# Editing a minibinder against ribosomal protein bS6

Target, small ribosomal subunit protein bS6 from the Microgenomates group: MRVCMYEMTVLFSPDLSSADLQLSQDAVEKVVTSNKGKIVEKQDWGRKLLSYKIKKRDEAVFQFYILELPCEVAQTVEHEVLLSNGVLRNLVVRKEDDNSKK

Starting binder, 91 residues: GKITKKEKRELRRLIRKAARLAKKVYGDDGEPGDEDKLLDAIKELRKLLKYLKKKNPEEAKKEFLEHLVQFLPPRQTSVYESDDDYSFFQQ

Co-folded model of the target and the binder:
């Protein structure tokens, strides 16, 4: 099983309470670990104005992750994160690196 | 160096332009010449990103991803395979 590195940007609803935001972030991280992934790094990019409305919101809470995932599950992770409660958008991009040596 | 506000606006503009053109080219709405316009927008974007990455690689990546996640629709299938920003617009 090969592992690959990924950058995931997640936009959370600005309407969530602090407690609900934490629950949504926990759910996203659970999607990663449930798919045998690791969260290598987290960066809180904060609440930001959007260039245009997404689901009628002018703002979102941005969080950035560096992930290690089995390469075959990255699409599943991206899809499951998008379905998580409180997530407006996400984007998963593979980090360019040297090949896995399996 | 610090990426200026003007540079950030131009980056956002080019990403949005490329995303709209890609939607037309790879959707049902394509017209003659749209593919050429998309290629031109990608060339402009590539030049700007190359310049910004030399100036401040970490800030350039962050600005790119912040805008890209907003302008690409929730999408069918792919995890994007490269930091080489062109695959985002080729489906």
């Amino acid at each position: 099983m090969r592992v690959c590195m990924y950058e995931m940007t997640v936009l959370f609803s600005p309407d969530l309470s602090s407690a609900d935001l934490q629950l949504s972030q926990d759910a996203v991280e659970k999607v990663v670990t449930s798919n045998k992934g690791k969260i290598v790094e987290k960066q809180d990019w904060g609440r930001k104005l959007l260039s245009y409305k997404i689901k009628k919101r002018d703002e979102a809470v941005f969080q950035f992750y560096i992930l290690e995932l089995p390469c075959e599950v990255a699409q599943t992770v991206e899809h499951e994160v998008l379905l998580s409660n409180g997530v407006l958008r996400n984007l998963v991009v593979r980090k360019e690196d040297d090949n896995s040596k399996k | 160096g610090k990426i200026t506000k003007k540079e950030k606006r131009e980056l956002r503009r080019l990403i949005r332009k490329a995303a709209r053109l890609a939607k037309k080219v790879y959707g049902d709405d394509g017209e003659p010449g749209d593919e050429d316009k998309l290629l031109d927008a990608i060339k402009e974007l590539r030049k700007l990103l190359k310049y910004l990455k030399k100036k401040n690689p970490e800030e350039a990546k962050k600005e790119f991803l912040e805008h890209l996640v907003q302008f690409l629709p929730p999408r069918q299938t792919s995890v994007y395979e490269s930091d080489d920003d062109y695959s985002f617009f080729q489906q």

The site spans the target's β-strands, including E7, W45, K48, F62 and R89 to R94, with neighbouring loops and a helix. The binder covers it mainly with its third helix and the following loop. All structures and binding outcomes here are computed, not measured.

## Step 1: F71Y and F88Y

These edits appear to have essentially no effect on predicted binding. Binder Y71 still lies against target S51 and Y52, and its hydroxyl allows a hydrogen bond to S51. Binder Y88 loses the phenylalanine's contact with target V93. The effects may cancel or both be small, and neither edit is kept.

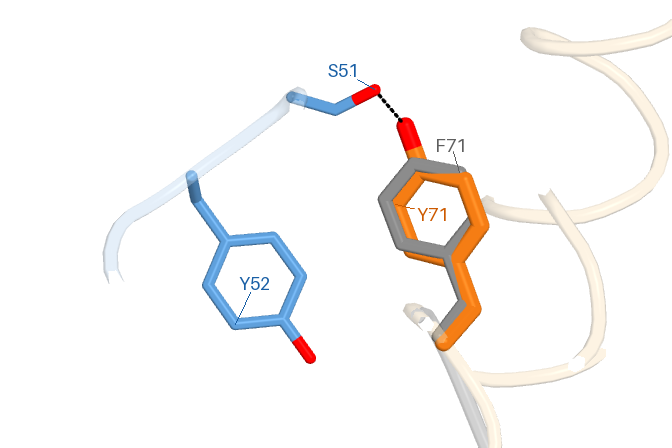
F71Y beside target S51 and Y52, with the old side chain gray, the new one orange and target residues blue. These views use one predicted model apiece and draw its polar contacts as dashes; the text follows the consensus of the predictions, so the two can differ.

## Step 2: E66D and P73L

This pair leaves the binder far weaker in prediction, with no reliable placement on the target. Binder E66 lay against target W45, K48 and F62 and formed a salt bridge with K48; the shorter aspartate may not reach. Binder P73 only grazed target R89, but its ring may have shaped the loop. The starting design stays.

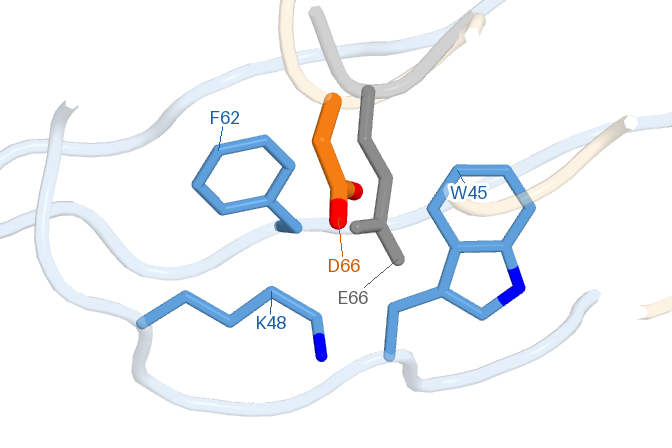
E66D laid onto the earlier pose, with target W45, K48 and F62.

## Step 3: E66M and T77S

Predicted affinity goes up with these edits. Binder M66 gives up the salt bridge but still contacts target W45, K48 and F62, and a flexible nonpolar chain plausibly suits that aromatic patch. Binder S77, like the threonine, is peripheral, though neighbouring S78 gains a backbone hydrogen bond with target V92. Either edit could be responsible, and both are carried forward.

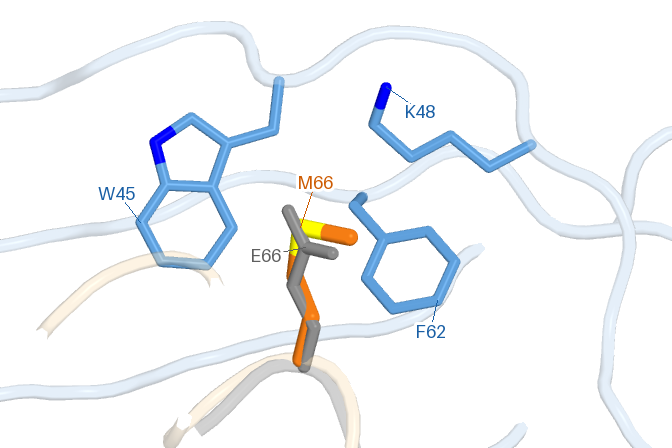
E66M with target W45, K48 and F62.

## Step 4: K62V and M66E

Modelled binding strength seems far lower than for the best design so far. Binder E66 recovers its salt bridge with target K48 but lacks the methionine's contact with W45. Binder V62 touches target W45 as the lysine did, though β-branched valine is less suited to a helix. Both edits are dropped.

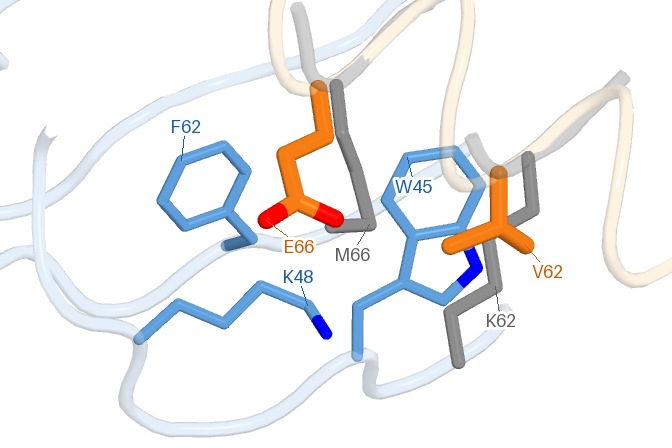
M66E and K62V with target W45, K48 and F62.

## Step 5: L65Y and D85I

These edits appear to improve predicted binding. Binder L65, in the third helix, touched target W45 and F64. Tyrosine retains both, reaches V93 and E7, and hydrogen-bonds to E7, so its ring and hydroxyl seem matched to this partly polar surface. Binder position 85, in the fourth helix, has no lasting contact either way, although an indirect contribution is possible. Both edits join the best design so far.

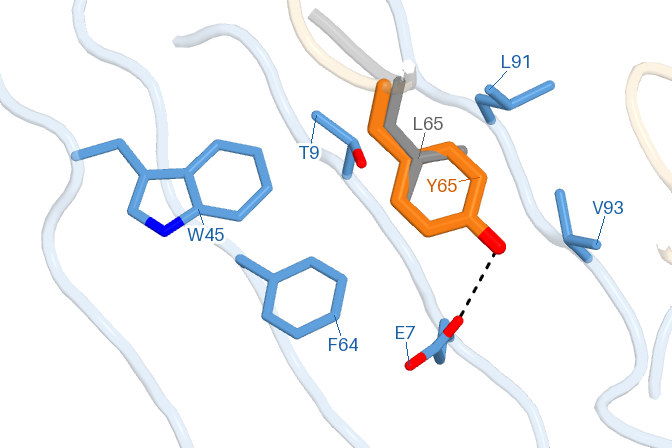
L65Y with target E7, T9, W45, F64, L91 and V93.

## Step 6: R16A and L68V

The pair leaves a binder expected to be weaker. Binder position 16, in the first helix, makes no sustained target contact before or after, and V68 meets target L91 as the leucine did. The contacts do not explain the loss, though valine may fill the space less well. Neither edit is retained.

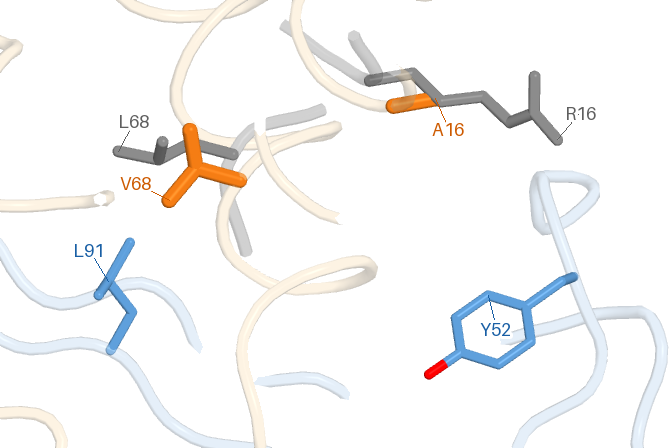
L68V and R16A with target Y52 and L91.

## Step 7: R16L and K61E

Computed affinity goes down. Binder K61 formed a salt bridge with target E7 and rested on F64. Glutamate loses both interactions and sets a negative charge beside E7, the likely cause. Binder L16 gains a contact with target Y52, but the pair is discarded.

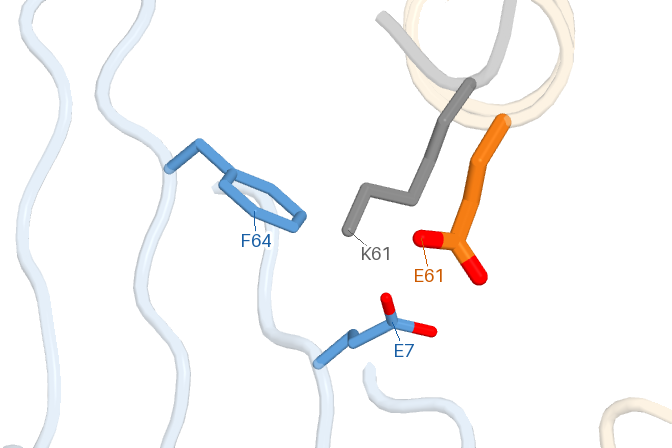
K61E with target E7 and F64.

## Step 8: K62R and Y65R

Predicted binding strength seems far below that of the best design so far. Binder R62 still touches target W45. Binder R65 forms a salt bridge with target E7 and keeps W45 and V93, but loses F64. Charge pairing may be a poor substitute for the ring, although the edit at 62 could also matter. Neither is kept.

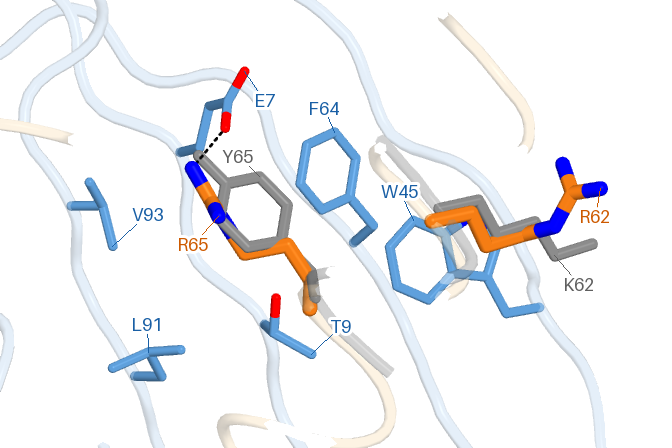
Y65R and K62R with target E7, T9, W45, F64, L91 and V93.

## Step 9: F71Y and S77E

These edits appear to impair modelled binding. Binder Y71 again hydrogen-bonds to target S51, while E77 shifts from skimming target Q75 and E78 to skimming H79. Binder Y80 loses its backbone bond with target V92. Since F71Y belonged to a neutral pair earlier, suspicion falls on the new negative charge near target E78. Both edits are set aside.

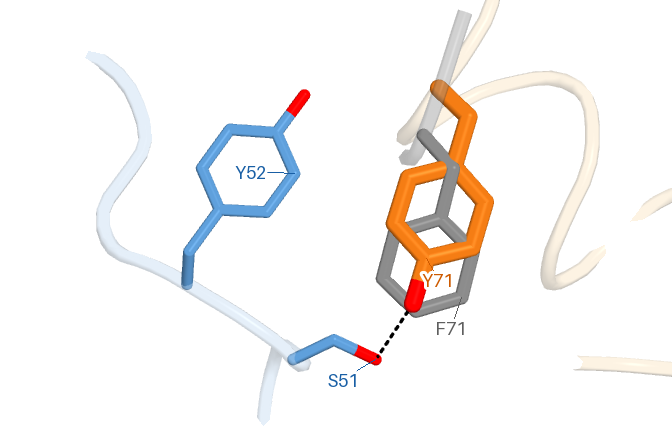
F71Y with target S51 and Y52.

## Step 10: S77T and S78R

This pair leaves the binder about equally good in prediction. Binder T77 gains a backbone hydrogen bond to target Q75 and rests on E78, whereas R78 loses the serine's backbone bonds with target E78 and V92. This part of the loop seems able to trade contacts. The best design so far is unchanged.

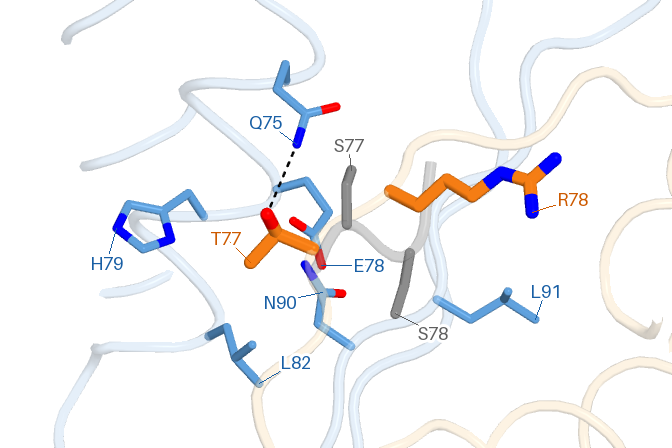
S78R and S77T with target Q75, E78, H79, L82, N90 and L91.

## Step 11: L68E and V79S

Expected affinity falls sharply, and the binder has no dependable position on the target. Binder L68 covered target L91, and V79 nestled among target A74, Q75, E78 and V92. A charge and a small polar group probably remove hydrophobic anchors in both helix and loop, though their shares cannot be separated. Both are dropped.

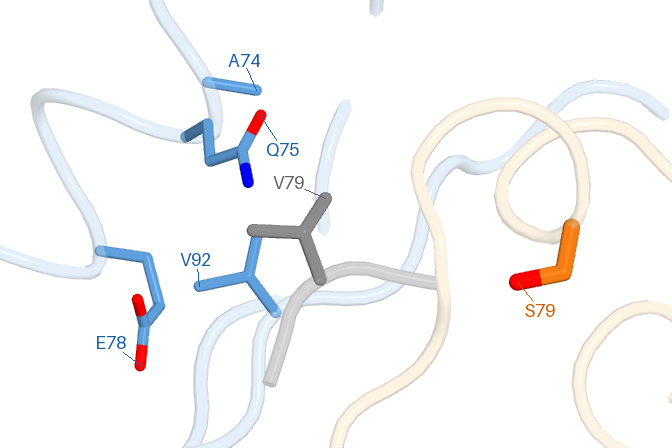
V79S laid onto the earlier pose, with target A74, Q75, E78 and V92.

## Step 12: R16A and E81I

Computed binding strength seems far lower than for the best design so far. Binder E81, in the loop, hydrogen-bonded to target Y6 and formed a salt bridge with R94; isoleucine can do neither. The binder shifts, and its V79 leaves target A74, Q75 and V92. Binder A16 again makes no lasting contact and accompanied a milder loss in step 6, which points toward E81I. Neither is kept.

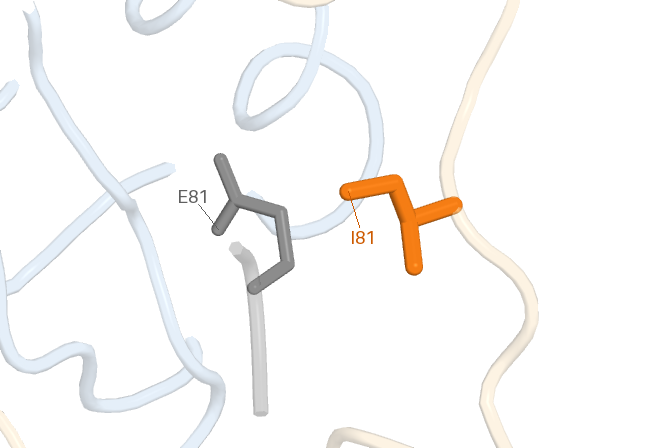
E81I, with the old binder laid onto the new pose and no target residue close enough to draw.

## Step 13: Y65W and S82M

These edits appear to impair predicted binding severely, leaving no trustworthy arrangement of the complex. Tryptophan is bulkier than binder Y65 and lacks the hydroxyl that engaged target E7, so it may not fit between target W45, F64 and V93. Binder S82 only brushed target V93 and R94, but methionine could crowd them. Both are discarded.

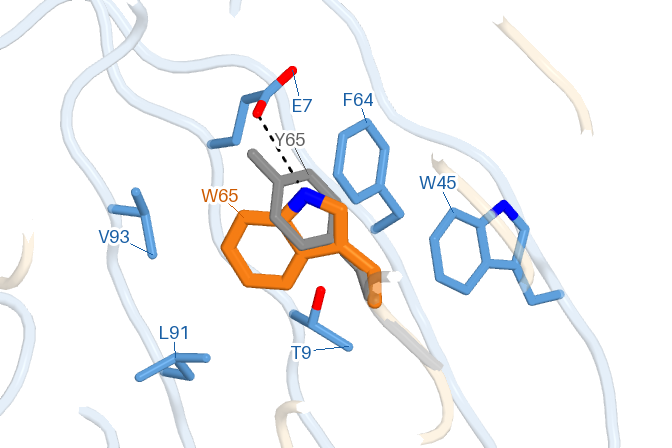
Y65W with target E7, T9, W45, F64, L91 and V93.

## Step 14: Y65L and M66E

Restoring these starting residues leaves a predicted weaker binder. Binder L65 keeps target W45 and F64 but loses E7 and V93, while E66 retains the methionine's partners and pairs with target K48. Because S77 and I85 remain, the result supports a benefit from Y65 and M66 jointly, without dividing the credit. Both stay in the design.

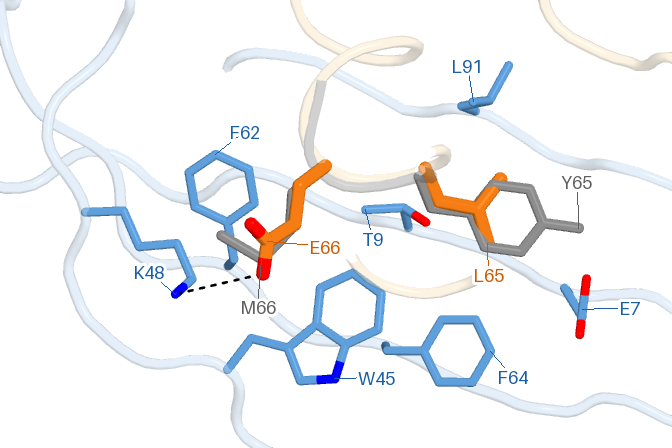
Y65L and M66E with target E7, T9, W45, K48, F62, F64 and L91.

## Step 15: K62V and E81Y

Modelled affinity drops steeply. Binder Y81 loses the glutamate's bonds to target Y6 and R94. Binder V62 still touches target W45, but M66 no longer does, and binder L72 loses its backbone bond to target R89. The missing carboxylate is a plausible cause, yet K62V also accompanied a large loss in step 4. Neither edit is retained.

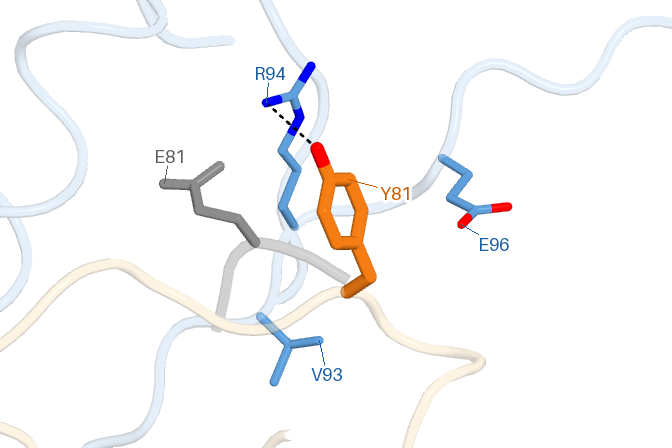
E81Y, with the old binder laid onto the new pose, beside target V93, R94 and E96.

## Step 16: K61S and L72F

Predicted binding strength seems far below that of the best design so far. Binder S61 is uncharged and short, and loses the lysine's hold on target E7 and F64. Binder F72 loses the backbone bond to target R89, perhaps because its ring displaces the start of the loop. Both are dropped.

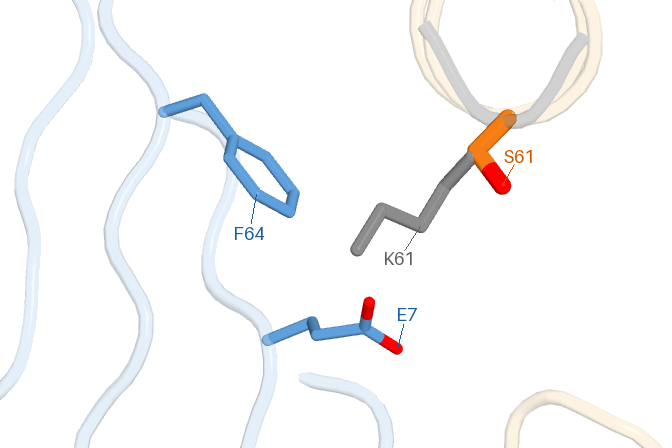
K61S with target E7 and F64.

## Step 17: Y80Q and E81R

These edits appear to impair computed binding greatly, and the binder shifts. Binder Y80 lay on target L91 and V93 and paired its backbone with V92 and R94; glutamine merely grazes target Q75. Binder R81 loses target Y6 and R94, plausibly because R94 now repels it. Neither edit is kept.

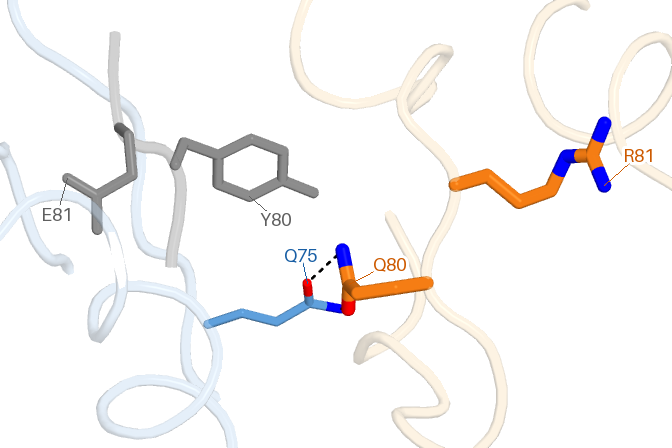
Y80Q and E81R, with the old binder laid onto the new pose, near target Q75.

## The design with L65Y, E66M, T77S and D85I

The best design overall comes from step 5. It is predicted to bind far better than the start, and its interface is modelled with confidence.

Final sequence: GKITKKEKRELRRLIRKAARLAKKVYGDDGEPGDEDKLLDAIKELRKLLKYLKKKNPEEAKKEFYMHLVQFLPPRQSSVYESDDIYSFFQQ

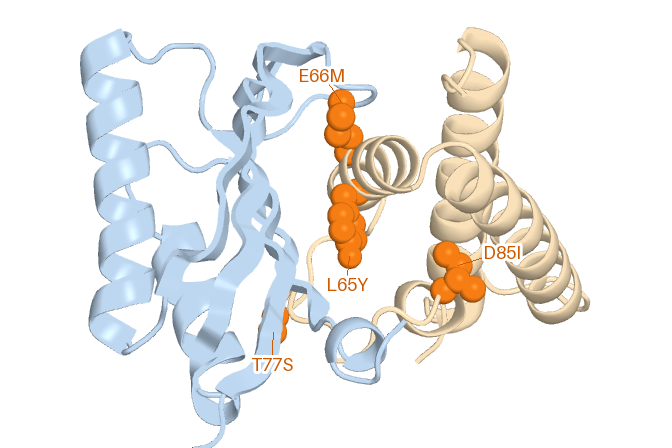
The final complex, with the target pale blue, the binder pale orange and side chains that differ from the start as orange spheres.

## What this target wants from a binder

Along the binder's third helix, the predictions favor lysine at 61 opposite target E7, tyrosine at 65 linking E7 to the W45 and F64 patch, methionine at 66 against W45 and F62, and leucine at 68 over L91. Binder K62 also seems worth keeping, since every variant replacing it fares far worse. Binder V69 and Q70, never edited, extend the interface to target L11, S51 and R89.

In the binder's loop, the predictions favor leucine at 72 with its backbone bond to target R89, a hydrophobic residue at 79, an aromatic at 80 lying along the target's V92 to R94 strand, and glutamate at 81 for target Y6 and R94.

Because the edits come in pairs, these preferences are inferences. The predictions argue against placing like charges beside target E7 or R94, making hydrophobic anchors polar, and replacing binder Y65 or M66 for the sake of a salt bridge.